Target, penicillinase repressor from Bacillota: MKKLPRISQKEQDVLLVFWRDGGNLTASAIADKGDGLGINTVQAAVRNLLKKEYIEISDIVYSGTVLTRSYKPVISAEQYAAYQLQILKINAKNFSVSNFVEHFKENNELDCLKELK

Starting nanobody (VHH), numbered sequentially along the chain: QVQLVESGGGMVQPGGSLRLSCAASGFNSSEYIESWVRRAPGKGPEWVSYIIAKYGLTLYADSVKGRFTISRDNAKNTLYLQMNSLKPEDTALYYCARTDIYDPSETYWGQGTQVTVSS

All structures were computed models of the complex, and all binding outcomes were predictions drawn from them rather than measurements.

## Candidate 1: Y102T

On this prediction, Y102T in CDR3 made binding far weaker than in the starting design, which remained the baseline. The binder's Tyr102 had rested against the target's helical Leu50 and Lys51. With threonine, no reliable binding pose emerged, possibly because its short, branched side chain could not cover that patch.

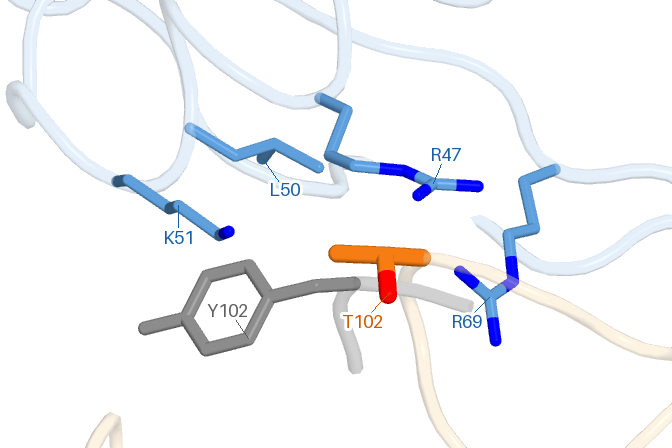
Y102T overlaid on the baseline pose, with the old side chain in gray, the new in orange, and target Arg47, Leu50, Lys51 and Arg69 in blue. These views use one predicted model apiece and draw its polar contacts as dashes; some don't hold up in repeat predictions, and the text doesn't count them.

## Candidate 2: Y102R

In terms of predicted binding, Y102R was a large step backward from the baseline. The binder could not be placed with confidence. Arginine has ample length, but its positive charge probably suited the target's Leu50 and Lys51 much less than tyrosine's ring did.

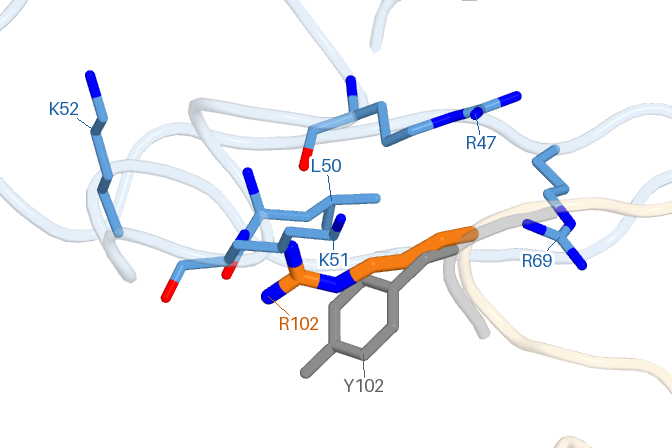
Y102R overlaid on the baseline pose, near target Arg47, Leu50, Lys51 and Lys52.

## Candidate 3: Y50S

Following Y50S in CDR2, modelled binding was enhanced, and this candidate became the baseline. Tyr50 had packed against target Ile60 and Leu67, whereas serine only grazed Ile60. The binder's Leu59 gained contact with target Asp59, so removing the bulky ring may have let neighboring residues settle against the target's strand.

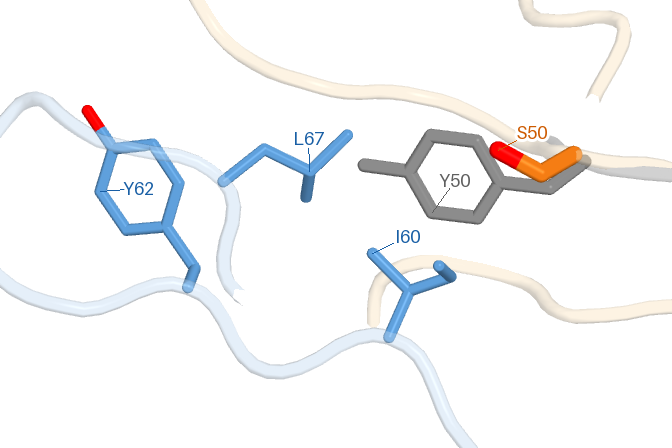
Y50S beside target Ile60, Tyr62 and Leu67.

## Candidate 4: I52Y

Computed against the baseline, I52Y in CDR2 was strongly negative for binding. Ile52 had made a hydrophobic contact with target Ile57, and the mutant had no dependable pose. The larger ring probably did not fit there.

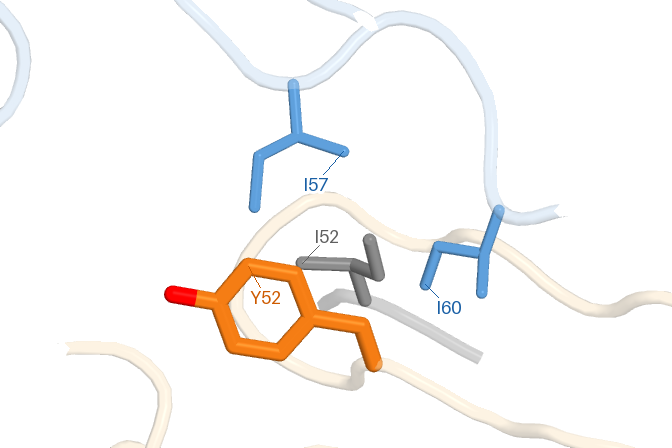
I52Y with target Ile57 and Ile60.

## Candidate 5: D103Y

The predicted effect of D103Y in CDR3 was to strengthen binding, and the mutation was carried forward. Asp103 had only brushed target Arg47 and Arg69, while tyrosine lay against Arg47 and Lys51 and hydrogen-bonded to the latter. Laying a ring along these long side chains apparently outweighed the loss of a salt bridge between binder Lys54 and target Glu53.

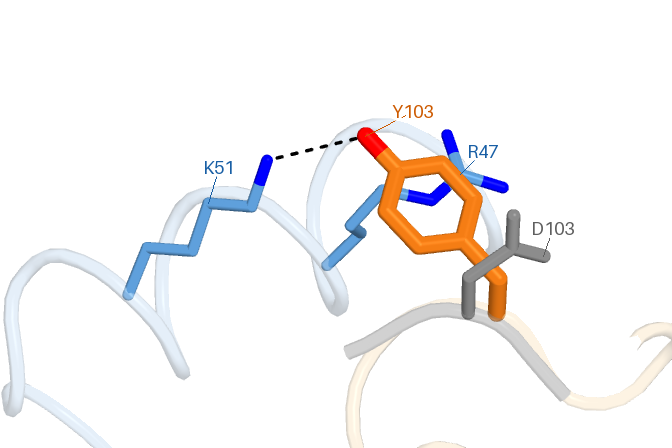
D103Y beside target Arg47 and Lys51.

## Candidate 6: A53Q

The binder carrying A53Q in CDR2 roughly matched the baseline in predicted binding, and the mutation was not kept. Neither alanine nor glutamine touched the target steadily. Binder Lys54 regained its salt bridge to target Glu53 while binder Ile52 lost contact with target Ile60, changes that may have offset each other.

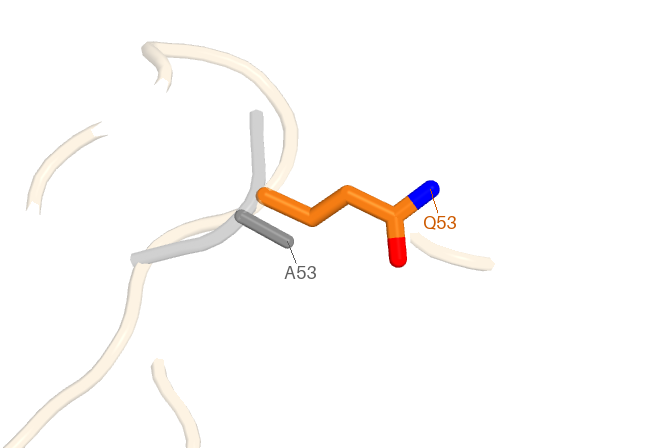
A53Q, with no target residue close enough to be drawn.

## Candidate 7: D100E

On this prediction, D100E in CDR3 made binding weaker than the baseline. Both aspartate and the longer glutamate formed a backbone hydrogen bond to target Arg69, so the contacts did not explain the loss.

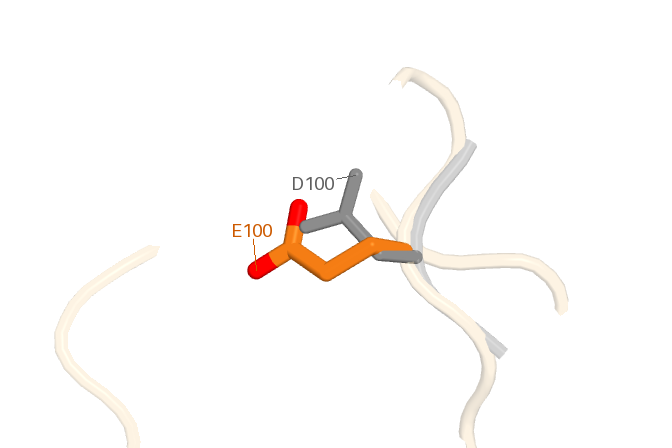
D100E, with no target residue near enough to show.

## Candidate 8: D100Y

In terms of modelled binding, D100Y was a step backward from the baseline. The backbone hydrogen bond to target Arg69 again persisted. Since both an acidic and an aromatic replacement fared worse, the short Asp100 may have helped shape the loop.

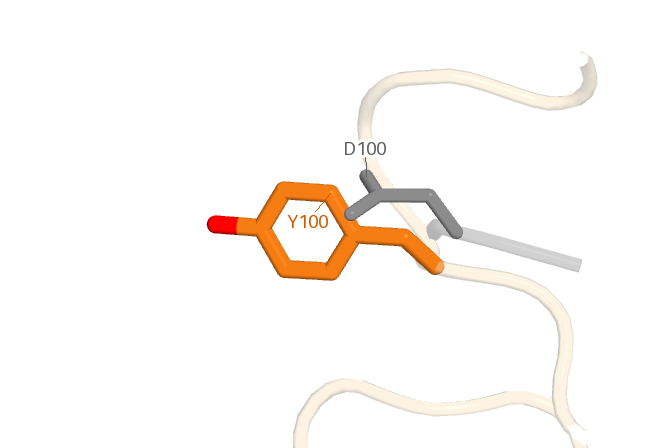
D100Y, with no target residue within drawing range.

## Candidate 9: I101Y

Following I101Y in CDR3, predicted binding was reduced. Tyrosine kept isoleucine's backbone hydrogen bond to target Arg69, added packing with target Leu50 and Ile57, and hydrogen-bonded to the Ile57 backbone. However, binder Ile33, Ile52 and Tyr55 lost their contacts with target Arg69, Ile60 and Ile57, respectively. The ring seemed to gain its place by displacing its neighbors.

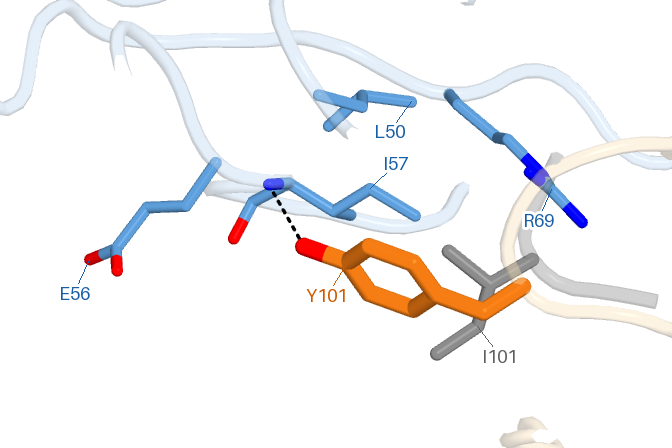
I101Y among target Leu50, Glu56, Ile57 and Arg69.

## Candidate 10: Y55G

Computed against the baseline, Y55G in CDR2 was negative for binding. Tyr55 had covered target Glu56 and Ile57, whereas glycine, lacking a side chain, made no lasting contact. Binder Tyr103 also lost its hydrogen bond to target Lys51. The return of the salt bridge from binder Lys54 to target Glu53 apparently did not compensate.

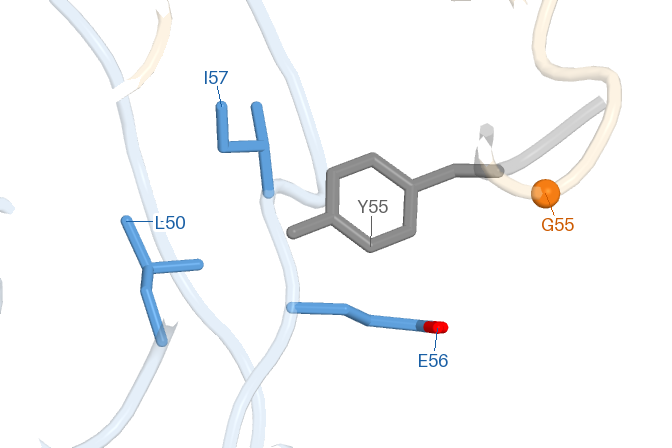
Y55G near target Leu50, Glu56 and Ile57.

## Candidate 11: L57S

The predicted effect of L57S in CDR2 was to leave binding about as it was, so the baseline stood. Leucine had only skimmed target Ile57, Ser58 and Asp59, suggesting that little was lost when serine made no steady contact. Packing against target Ile60 passed from binder Ile52 to Trp47, and binder Lys54 paired with target Glu53.

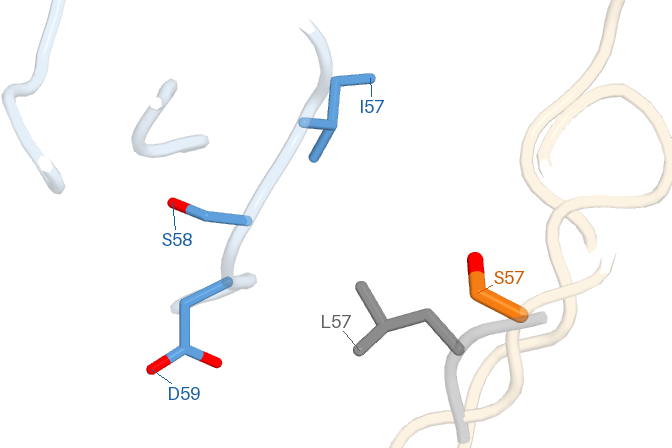
L57S alongside target Ile57, Ser58 and Asp59.

## Candidate 12: I101W

The binder carrying I101W fell far short of the baseline in predicted binding. Ile101 had made a backbone hydrogen bond to target Arg69, but tryptophan gave no convincing pose. Together with the tyrosine result, this suggested a size limit at this position.

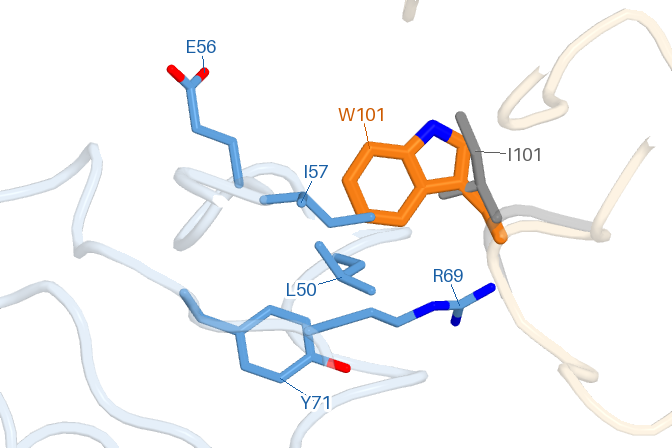
I101W overlaid on the baseline pose, near target Leu50, Ile57, Arg69 and Tyr71.

## Candidate 13: T99W

On this prediction, T99W in CDR3 made binding stronger, and it joined the baseline. Thr99 had scarcely reached target Arg69, whereas tryptophan packed against target Ile60 and Leu67, a hydrophobic pair likely to suit its broad ring.

The binder's framework Trp47 gained contact with target Ile60 and exchanged its packing against target Tyr62 for a backbone hydrogen bond. Binder Ile101 reached target Ile57, while binder Ile33 and Ile52 lost contact with target Arg69 and Ile60, respectively.

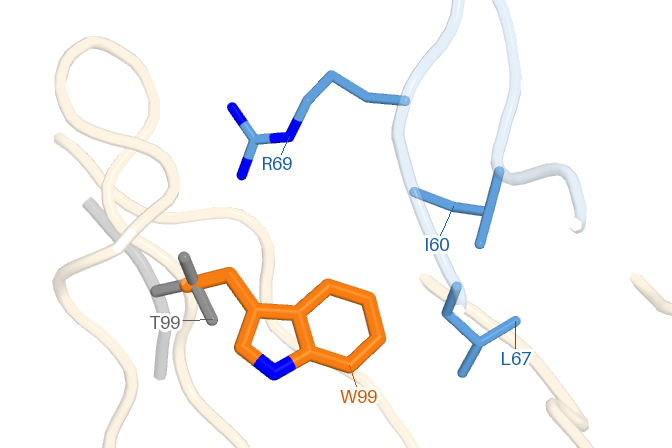
T99W beside target Ile60, Leu67 and Arg69.

## Candidate 14: Y102L

In terms of predicted binding, Y102L was neither a clear gain nor a clear loss, and Tyr102 was retained. Leucine preserved the backbone hydrogen bond to target Arg47 and the packing against Leu50 and Lys51, and also leaned on Arg47. A sufficiently long hydrophobic side chain thus seemed able to replace the ring.

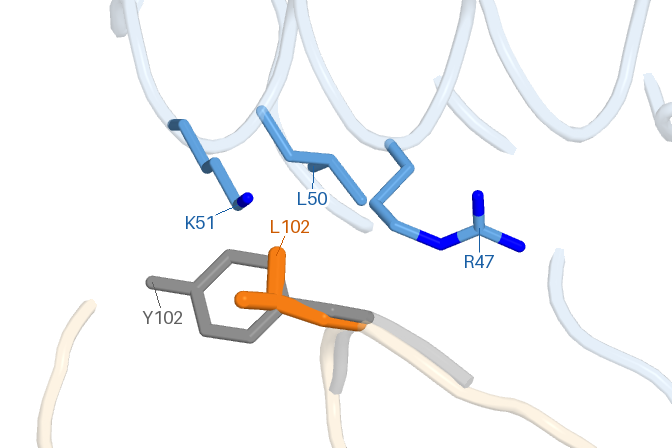
Y102L with target Arg47, Leu50 and Lys51.

## Candidate 15: Y55D

Following Y55D, modelled binding was reduced relative to the baseline. Tyrosine's packing against target Glu56 and Ile57 gave way to a negative charge close to Glu56, which probably repelled it. Binder Leu57 also lost contact with target Ser58.

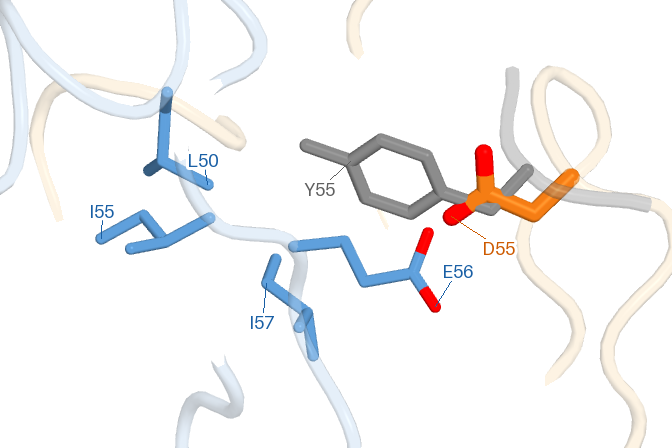
Y55D near target Leu50, Ile55, Glu56 and Ile57.

## Candidate 16: I101L

Computed against the baseline, I101L was essentially flat for binding and was not adopted. Like isoleucine, leucine touched target Ile57 and made the backbone hydrogen bond to Arg69. An aliphatic residue of equal size apparently fitted where the aromatic ones had not.

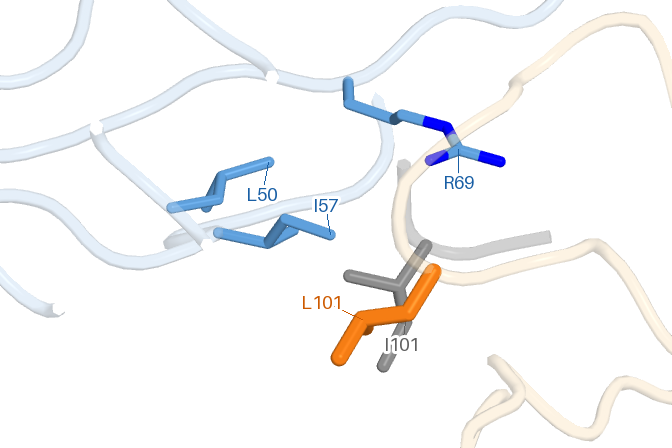
I101L among target Leu50, Ile57 and Arg69.

## Candidate 17: W99F

The predicted effect of W99F was to weaken binding. Phenylalanine kept contact with target Leu67 but not Ile60, and the backbone hydrogen bonds from binder Trp47 to target Tyr62 and binder Ile101 to target Arg69 disappeared. Binder Ile33, Trp47 and Leu59 gained packing, but apparently too little to make up for the smaller ring.

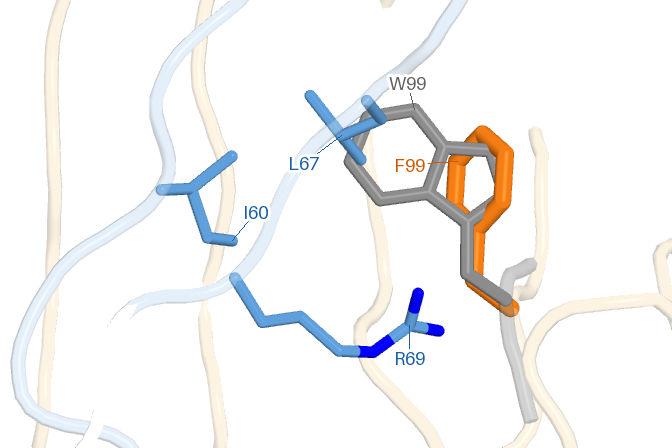
W99F beside target Ile60, Leu67 and Arg69.

## Candidate 18: Y103W

The binder carrying Y103W about equaled the baseline in predicted binding, and Tyr103 stayed. In this baseline, tyrosine packed only against target Arg47. Tryptophan did the same, so its extra surface seemed to add little.

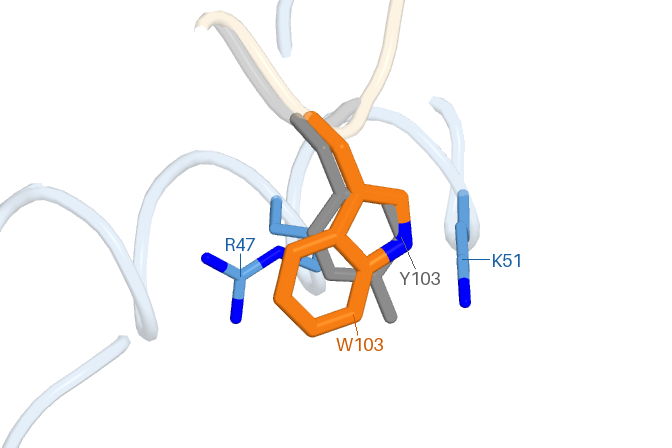
Y103W with target Arg47 and Lys51.

## Candidate 19: Y102T

On this prediction, Y102T, now made on the updated baseline, left binding far weaker. Tyr102 had formed a backbone hydrogen bond to target Arg47 and covered Leu50 and Lys51, whereas threonine again yielded no reliable pose. Gains elsewhere had apparently not made this contact dispensable.

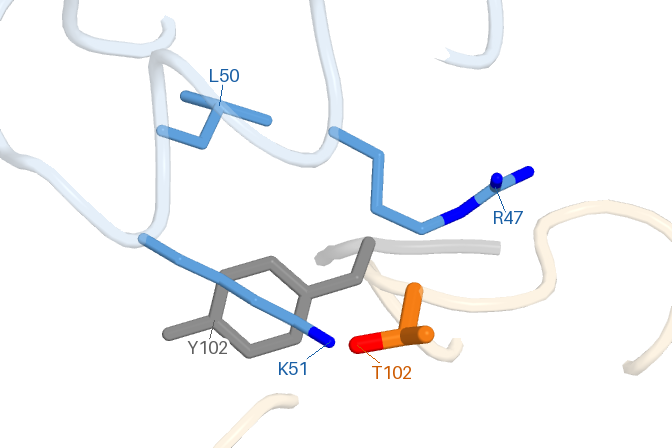
Y102T overlaid on the baseline pose, near target Arg47, Leu50 and Lys51.

## Final design

The best design combined Y50S, D103Y and T99W. It was predicted to bind far better than the starting nanobody, although confidence in its modelled interface was only moderate.

Final sequence: QVQLVESGGGMVQPGGSLRLSCAASGFNSSEYIESWVRRAPGKGPEWVSSIIAKYGLTLYADSVKGRFTISRDNAKNTLYLQMNSLKPEDTALYYCARWDIYYPSETYWGQGTQVTVSS

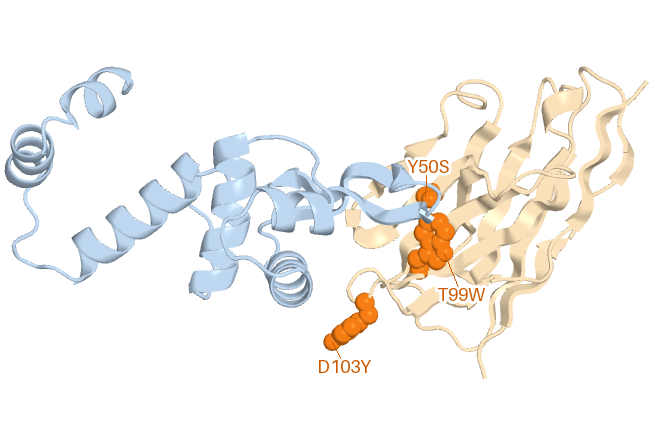
The whole final complex, with the target in pale blue, the binder in pale orange, and side chains that differ from the start as orange spheres.

## What the predictions favored

The predictions favored a CDR3 that covered both the target's strands and its helix. Binder position 99 did best with tryptophan, which spanned target Ile60 and Leu67. Aspartate was preferred at 100 and isoleucine or leucine at 101, with both positions making backbone hydrogen bonds to target Arg69. Facing the target's helical Arg47, Leu50 and Lys51, tyrosine or leucine suited binder position 102, and tyrosine or tryptophan suited 103.

In CDR2, the models preferred a small serine at 50, isoleucine at 52 against target Ile57, and tyrosine at 55 over target Glu56 and Ile57. Binder positions 53 and 57 each tolerated the one change tried. Binder Ile33 and Trp47 added hydrophobic contact around target Ile60 but were never varied.

The changes to avoid, on these predictions, were bulky aromatics at binder positions 52 and 101, threonine or arginine at 102, glycine or aspartate at 55, glutamate or tyrosine at 100, and a smaller ring at 99. Added bulk appeared to help where it reached available target surface, and to hurt where the fit was already close.